# Substitutions in a minibinder against a TlpA family disulfide reductase

An exposed strand edge poses two chemical problems: its backbone needs hydrogen-bond partners, and the side chains around it need a complementary surface. Here the edge belongs to a TlpA family protein disulfide reductase from Flavobacteriaceae, and the binder is a 67-residue miniprotein. All structures and binding outcomes below are computational predictions, not measured results.

Target sequence: MKNILILFLSFGLFVHGQKKQDSIEYDIEKLKEQHGLVHFMKDQATDFNVKMINGDTIKLSDLKGKVVLLNFWATWCGPCLAEFKEIPEKILKPFNNDNFFFLSISRGEREGKVKRMMSKLKESGIEFNVGIDPKKEIWNMYATKYIPKNFVIDKNGIIRYIYSGYSEESVNILANEIKKLLAE

Starting binder: MKLLEVRLSLNEDNRIIVEMFYRKDDGGKVRRTYLWEPIDDKGKGKLRLLEEVESDSDDGYQMQDAQ

The predicted pose of the binder on its target:
């Protein structure tokens, strides 16, 4: 199966293609609205406190010095749960060290519902801590729509990668971006 | 076309790359890769198309709206 058809519209510009070569003027706020973003690339990640289902409270700024995968999900989100099936082997196992933190937050759900889902997922080998955000206060700092939503935050608290959605390759891609930032 | 997936990353020159993944009405996929080019300090910019790739594969890209 051929997955790559390369159209060099920009530098095939010697002779090729009259469509898709256009630059489109964008207001950055329109771009963010279309992709369900409050935060954008290179932003300093907004600080917050989040209650975790294990009883801890985590302050995002206390994680400076680490690469953080900030993940927003919900129990009703099928693609989010599909992503979770890949997290233990592709994210947690390879980056099990002091320089990385996986910060997963259920947005808009009560603690009891989130705990019950994580208990159910544990039966399938999916076990990790998650935060709760029942009023979407943290979610609203970062995004407006579309889950799963992932922000990769570097050791200085800067947003370096944003990924909306889930696919067969999405967790591999997140892992690669985390690995790059860990090596900086 | 239906937008399935969005990726925002930095290239080697620290410039913002926007990748948008769409499903066409016939079930095929299109990935469009853009360079973000700021025009001013007020948030205006351009999305310059760098690459467009079509594929027959269905990777199961999905996302859902916030409720």
């Amino acid at each position: 199966m051929k997955n790559i058809l390369i159209l060099f519209l920009s530098f095939g510009l010697f002779v090729h293609g009259q469509k898709k070569q256009d630059s489109i003027e964008y207001d950055i706020e329109k771009l963010k609205e279309q992709h369900g973003l409050v935060h954008f690339m290179k932003d300093q990640a907004t600080d917050f406190n989040v209650k975790m289902i294990n009883g801890d409270t985590i302050k995002l700024s206390d994680l400076k010095g680490k690469v953080v995968l900030l993940n927003f999900w919900a129990t009703w989100c099928g693609p989010c749960l599909a992503e979770f099936k890949e997290i233990p082997e592709k994210i947690l196992k390879p980056f099990n060290n002091d320089n990385f933190f996986f910060l997963s937050i259920s947005r808009g759900e009560r603690e009891g519902k989130v705990k019950r889902m994580m208990s159910k997922l544990k039966e399938s080998g999916i076990e990790f801590n998650v935060g709760i955000d029942p009023k979407k206060e943290i979610w609203n700092m970062y995004a407006t729509k579309y889950i799963p939503k992932n922000f990769v935050i570097d050791k200085n608290g800067i947003i370096r990668y944003i990924y909306s959605g889930y696919s067969e390759e999405s967790v591999n891609i997140l892992a690669n971006e985390i690995k790059k930032l860990l090596a900086e | 076309m239906k937008l399935l997936e969005v990726r925002l990353s930095l290239n080697e020159d620290n410039r913002i790359i926007v990748e948008m993944f769409y499903r066409k009405d016939d079930g095929g996929k299109v990935r469009r890769t853009y360079l973000w080019e700021p025009i001013d300090d007020k948030g205006k910019g351009k999305l310059r198309l760098l690459e467009e790739v079509e594929s027959d594969s269905d990777d199961g890209y999905q996302m859902q709206d916030a409720q």

Each round modifies the parent, the best design up to that point.

## Round 1: R15E, W36F, Q64K

In the binder's third strand, Trp36 contacts target Tyr26, Ile28 and Leu31. Gln64, in its C-terminal tail, meets target Trp76, Pro79 and Ile147, while binder Arg15 has no regular partner.

The calculation favors the variant, which becomes the parent. The binder repositions, bringing Phe36 against target Ile28 and Phe40, and Lys64 against target Cys77 and Pro79, with the backbone bond to Ile147 intact. The smaller ring may fit better, but no substitution can be credited alone.

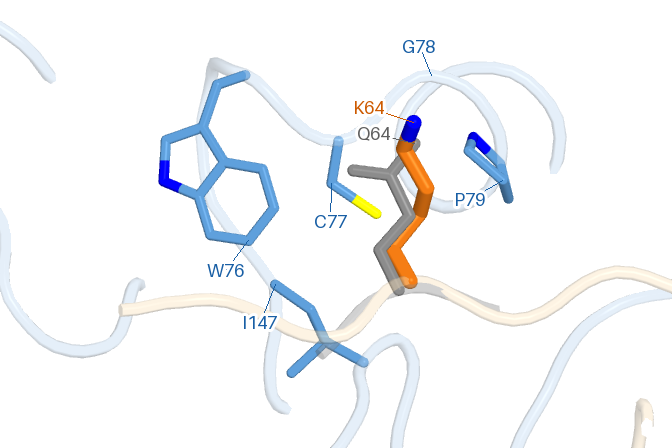
Q64K near target Trp76, Cys77, Pro79 and Ile147, with the old side chain gray, the new one orange and target residues blue. Throughout, dashed lines are the polar contacts of just the one model drawn; the text counts only contacts that most of the models share.

## Round 2: E5R, L47M

Binder Glu5, in the first strand, hydrogen-bonds to target Tyr163. In the fourth strand, Leu47 lies against target Tyr26 and Ile28.

Predicted affinity is higher, and both substitutions carry forward. Arg5 hydrogen-bonds to target Ser167 as well as Tyr163, Met47 additionally reaches target Leu31, and binder Tyr61 engages target Pro79 and Tyr166. Longer, flexible side chains plausibly help by reaching more partners.

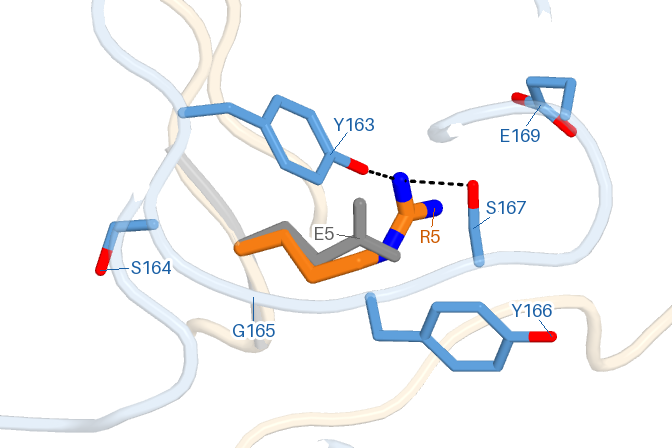
E5R beside target Tyr163 through Ser167.

## Round 3: K44D, Q62R, M63R

The binder's fourth-strand Lys44 grazes target Ile28 and Glu29. In its tail, Gln62 lacks a lasting contact and Met63 brushes target Tyr146 and Ile147.

This set is strongly disfavored by the calculation. The binder moves, Asp44 and Arg63 find no partner, and Arg62 only skims target Glu169. Binder Tyr61 also leaves target Pro79, so a poorly seated tail may contribute.

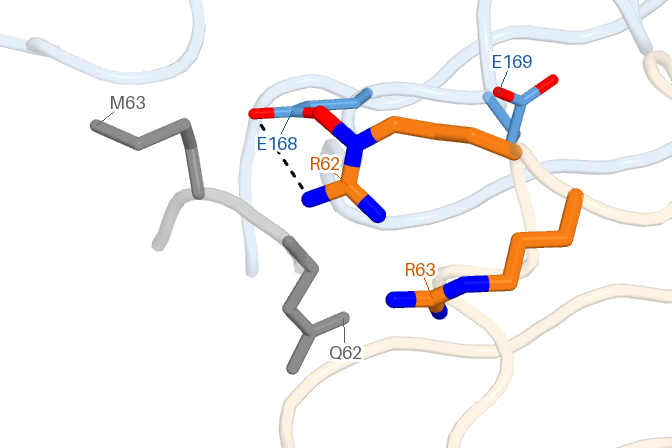
Q62R and M63R near target Glu168 and Glu169, with the old binder overlaid on the new pose.

## Round 4: Y34V, D65E, A66S

Binder Tyr34, in the third strand, rests on target Tyr26. In the tail, Asp65 lightly contacts target Arg107, Lys145 and Tyr146, while Ala66 touches target Trp76 and bonds through its backbone to Arg107.

Predicted affinity is lower. Glu65 settles against target Lys145 and Tyr146, but Val34 loses its contact and Ser66 merely grazes target Trp76. The losses may outweigh the gain.

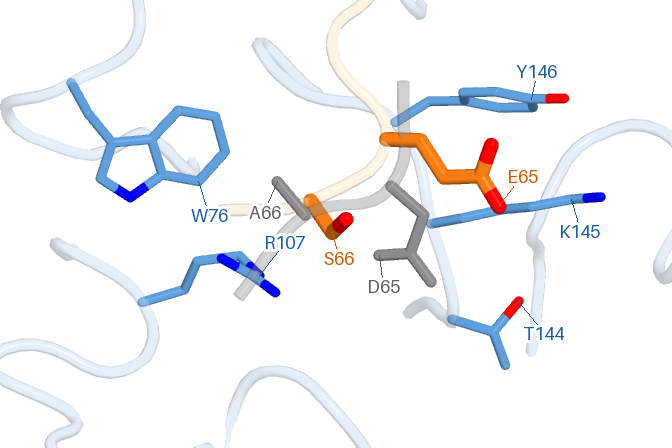
D65E and A66S with target Trp76, Arg107, Lys145 and Tyr146.

## Round 5: L10T, Y34L

The binder's first-strand Leu10 sits among target Met41, Lys42 and Arg160, and its Tyr34 meets target Tyr26.

The calculation strongly disfavors the pair. In an altered pose, Thr10 retains only target Lys42, and Leu34 hardly reaches target Tyr26. Leucine at position 10 probably covers the methionine and the aliphatic stems of the basic residues better than short, polar threonine does.

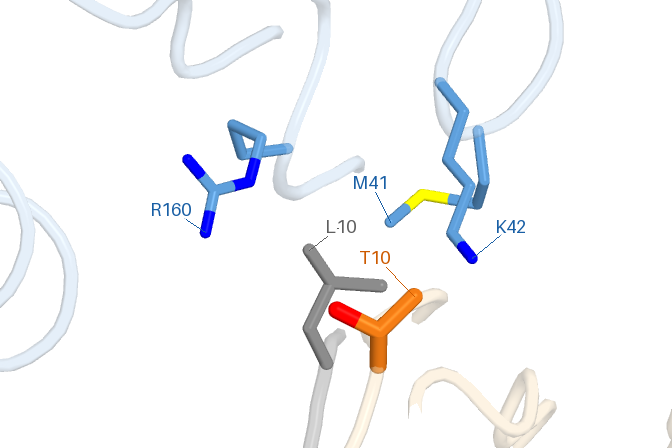
L10T among target Met41, Lys42 and Arg160.

## Round 6: L3K, K46R

Binder Leu3, in the first strand, contacts target His35, and fourth-strand Lys46 brushes target Tyr26.

Predicted affinity falls sharply. Arg46 finds target Ser23, but Lys3 disengages, and binder Arg5, Phe36 and Met47 lose contacts too. A charge in place of leucine may unsettle the surrounding interface.

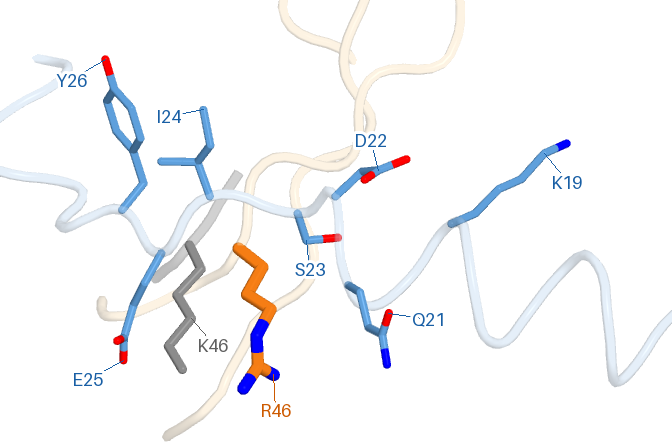
K46R alongside target Gln21 through Tyr26.

## Round 7: L10K, E37S, D65N

Binder Leu10 contacts target Met41, Lys42 and Arg160. Of the binder's loop residues, Glu37 is unengaged and Asp65 skims target Arg107, Lys145 and Tyr146.

The result is much lower predicted affinity. Lys10 moves to target Phe40, Ser37 stays free and Asn65 makes only glancing contacts. The displaced binder loses the backbone bond between its Val6 and target Ser164, which suggests that losing Leu10 disturbs the strand pairing.

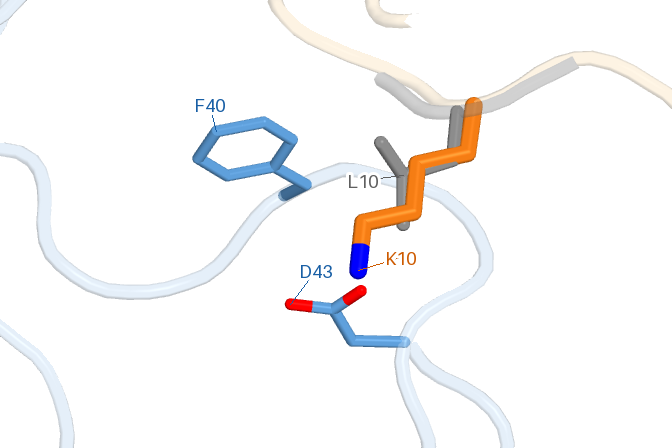
L10K near target Phe40 and Asp43, with the old binder overlaid on the new pose.

## Round 8: L3K, D59R, G60R

Binder Leu3 touches target His35. In the tail, Asp59 shares a backbone bond with target Glu168, close to the like-charged Glu169, and binder Gly60 grazes target Tyr166 and Ser167.

The variant is disfavored by the calculation. Lys3 keeps target His35, but the binder shifts and neither arginine engages. Relieving charge repulsion apparently does not make up for the lost backbone bond and other contacts.

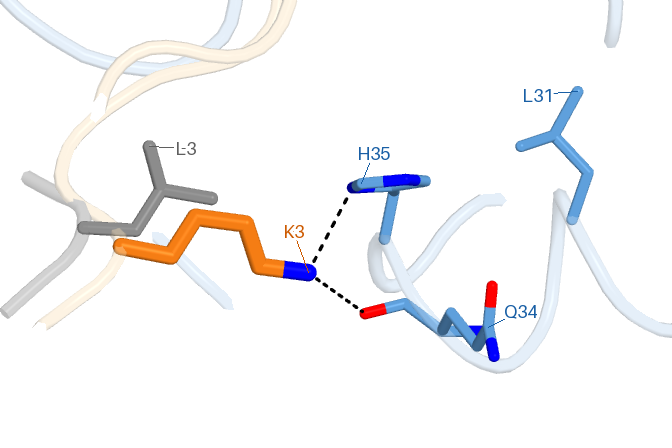
L3K beside target Leu31, Gln34 and His35.

## Round 9: L10P, K44R, K64R

Binder Leu10 lies against target Met41, Lys42 and Arg160. Lys44 makes light contact with target Ile28 and Glu29, as Lys64 now does with target Trp76 and Tyr146.

Predicted affinity drops. Arg44 gains a firmer contact with target Glu29, and Arg64 engages target Trp76, Cys77, Pro79 and Ile147. Pro10, however, trades all of leucine's partners for target Tyr161. Proline also suits strands poorly, making it the likeliest cause.

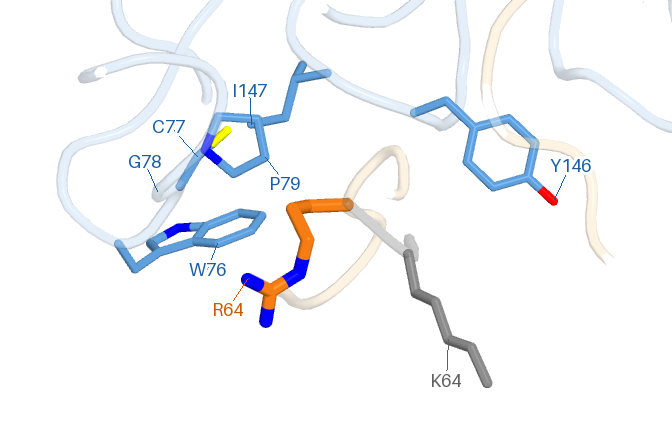
K64R with target Trp76, Cys77, Pro79 and Ile147.

## Round 10: L4Y, K46M, Y61W

The binder's first-strand Leu4 brushes target His35 and Ser164, and its Lys46 skims target Tyr26. In the tail, Tyr61 rests against target Pro79 and Tyr166, pairing with the latter's backbone.

The calculation disfavors this combination heavily. Met46 stretches along target Ser23 through Glu25, but neither Tyr4 nor Trp61 holds a contact. The larger indole may not fit where tyrosine secures the tail.

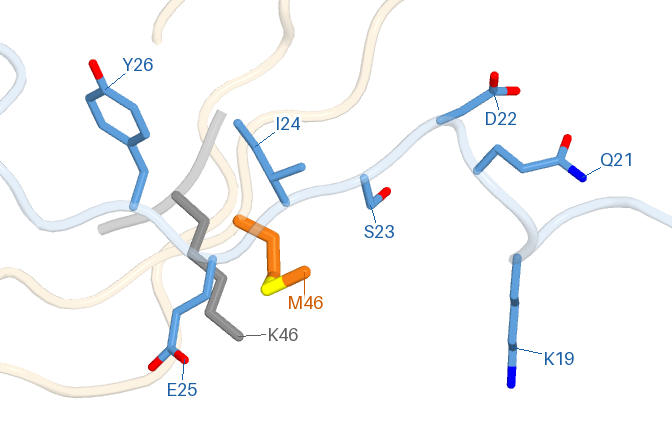
K46M alongside target Ser23, Ile24, Glu25 and Tyr26.

## Round 11: L8K, V18A, D65K

Binder Leu8, in the first strand, nestles among target Phe40, Met41 and Ile162 and bonds to the Ile162 backbone. Second-strand Val18 grazes target Leu31, and binder Asp65 skims target Arg107, Lys145 and Tyr146.

Predicted affinity is far lower. The calculation cannot place the binder reliably, so new contacts are unknown. The cost of burying Lys8 in a hydrophobic patch is a plausible explanation.

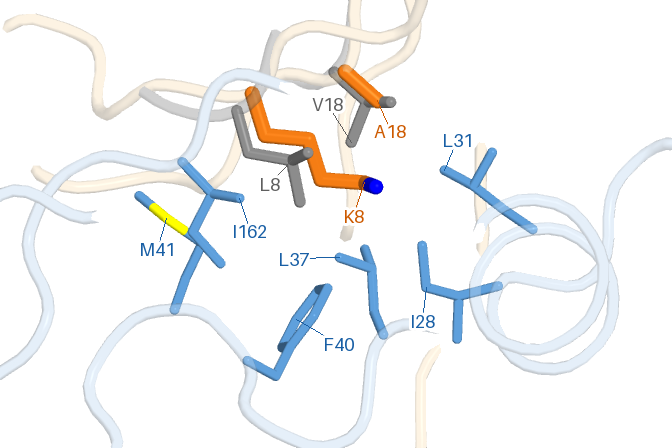
L8K and V18A overlaid on the parent's pose, near target Leu31, Phe40, Met41 and Ile162.

## Round 12: V18L, F36I, A66Q

Binder Val18 just reaches target Leu31, and Phe36 contacts target Ile28 and Phe40. The tail's Ala66 touches target Trp76 and hydrogen-bonds to Arg107.

The set is favored by the calculation and becomes the parent. Leu18 brushes target Leu31 and His35, while Gln66 only grazes target Trp76. Ile36 turns to target Tyr26, which also gains a backbone hydrogen bond from binder Glu37 and contact with binder Ile39. Better enclosure of this tyrosine may explain the gain, though no substitution is isolated.

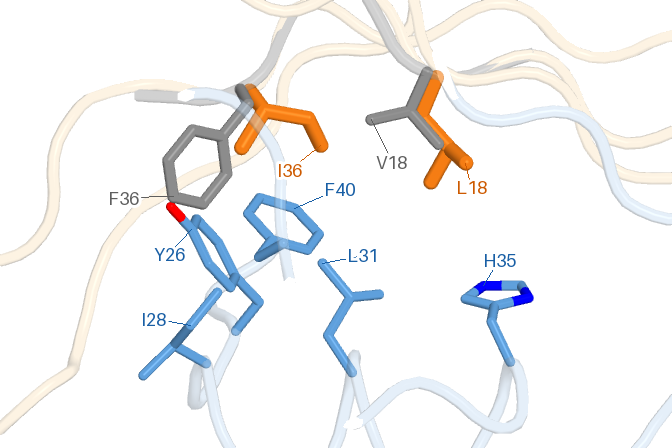
F36I and V18L with target Tyr26, Ile28, Leu31, His35 and Phe40.

## Round 13: Y34M, E37D, K64R

In this parent, Tyr34 only skims target Ile24, and the Glu37 backbone bonds to target Tyr26. Lys64 contacts target Trp76, Cys77 and Pro79 and pairs with the Ile147 backbone.

Predicted affinity is about the same, so the parent stays. Met34 is unengaged, while Asp37 and Arg64 reproduce the old contacts, as conservative substitutions often do. Tolerance of K64R here points further toward L10P in round 9.

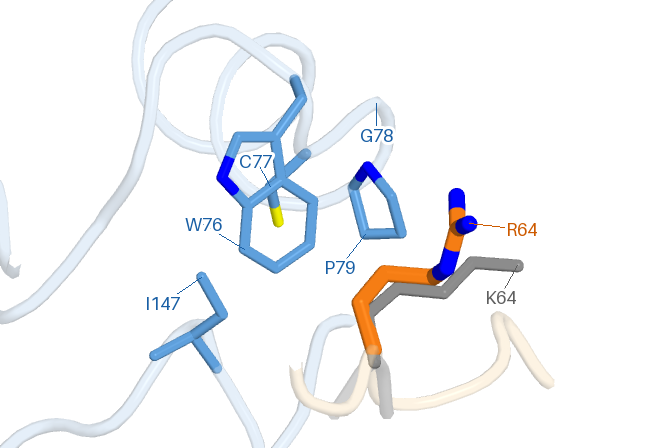
K64R beside target Trp76 through Pro79 and Ile147.

## Round 14: L8F, K46R, K64D

Binder Leu8 occupies the target's Phe40, Met41 and Ile162 patch. Lys46 touches target Ser23, and Lys64 meets target Trp76, Cys77, Pro79 and Ile147.

The calculation shows no clear preference, and the parent is kept. Phe8 adds target His35 and Leu37, Arg46 makes only light contacts, and Asp64 trades target Trp76 for a bond to the Gly78 backbone. Position 64 may tolerate charge reversal because its main-chain bond to target Ile147 survives. Contacts lost by binder Glu37 and Ile39 could offset any gains.

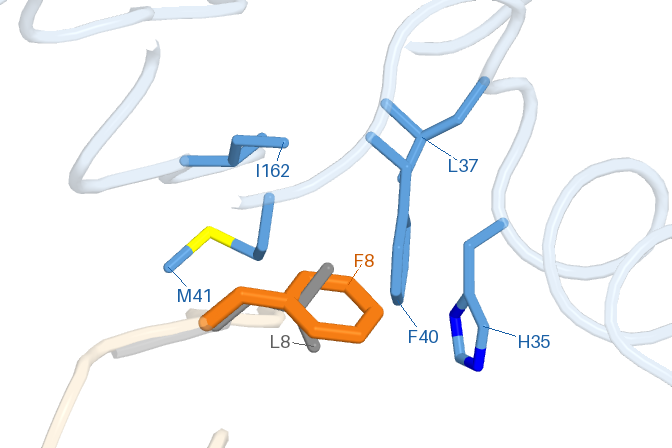
L8F among target His35, Leu37, Phe40, Met41 and Ile162.

## Round 15: R5F, I16Y, Q67K

Binder Arg5 hydrogen-bonds to target Tyr163 and lies along Gly165 through Ser167. The binder's second-strand Ile16 contacts target Phe40, Met41 and Lys42, and its terminal Gln67 touches target Trp76.

Predicted affinity is much lower. Tyr16 and Lys67 keep the same partners, and Phe5 stays against target Tyr163 without the hydrogen bond. A salt bridge from binder Lys44 to target Asp27 also disappears. These polar losses may be responsible, as may crowding by Tyr16.

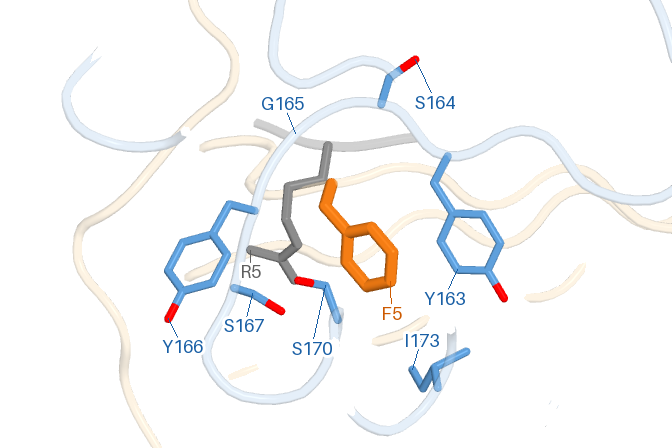
R5F near target Tyr163, Gly165, Tyr166, Ser167 and Ser170.

## Round 16: M20V, K46L, R48E

The binder's second-strand Met20 contacts target His35. In its fourth strand, Lys46 touches target Ser23 and Arg48 brushes target Gln21 through Ser23.

Predicted affinity is essentially unchanged, and nothing carries forward. Val20 keeps target His35, Leu46 adds target Glu25, and Glu48 remains peripheral. These positions seem permissive, so the declines in rounds 6 and 10 more likely stem from substitutions outside position 46.

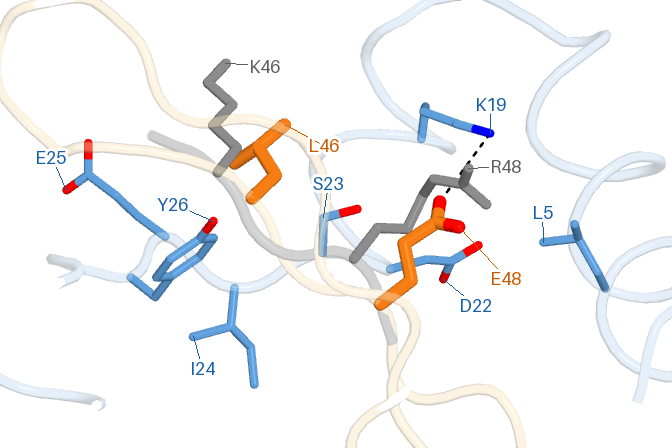
K46L and R48E along target Lys19 and Asp22 through Tyr26.

## Round 17: N14K, I16G

In the binder's second strand, Asn14 bonds through its backbone to target Lys42, and Ile16 covers target Phe40, Met41 and Lys42.

The pair is strongly disfavored by the calculation. Lys14 keeps the bond but brings positive charge near target Arg160, and Gly16 scarcely reaches target Met41. Repulsion and lost hydrophobic burial could both contribute.

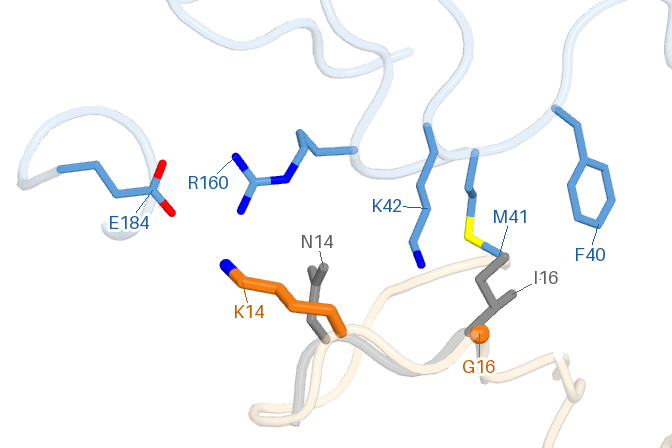
I16G and N14K near target Phe40, Met41, Lys42 and Arg160.

## The resulting design

The round 12 variant is the best overall, with a confidently modelled interface and far higher predicted affinity than the start. It carries E5R, R15E, V18L, W36I (by way of Phe), L47M, Q64K and A66Q.

Final binder: MKLLRVRLSLNEDNEIILEMFYRKDDGGKVRRTYLIEPIDDKGKGKMRLLEEVESDSDDGYQMKDQQ

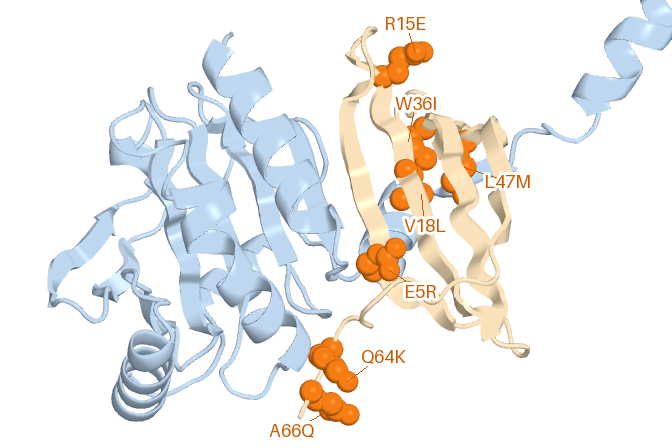
The final complex, with the target pale blue, the binder pale orange and side chains that differ from the start as orange spheres.

## What this target wants from a binder

Because every round combines substitutions, preferences at single positions are inferences. The predictions favor backbone pairing in three regions: binder Val6 and Leu8 with target Ser164 and Ile162; binder Gly43, Gly45 and Met47 with target Ile28, Tyr26 and Ile24; and binder Tyr61 and Lys64 with target Tyr166 and Ile147.

Around target Phe40 and Met41, they favor hydrophobic binder side chains: leucine or phenylalanine at 8, leucine at 10 and isoleucine at 16. Elsewhere the preferred binder has a hydrogen-bonding arginine at 5, nonpolar residues at 36, 39 and 47 around target Tyr26, and tyrosine at 61. Binder positions 20, 46, 48 and 64 accept some variety.

The predictions argue against lysine at binder positions 3, 8 or 10, threonine or proline at 10, glycine at 16, positive charge beside target Arg160, and bulky replacements from 59 through 63. A new contact seldom appears to compensate for disturbing the hydrophobic patch or the tail's seating.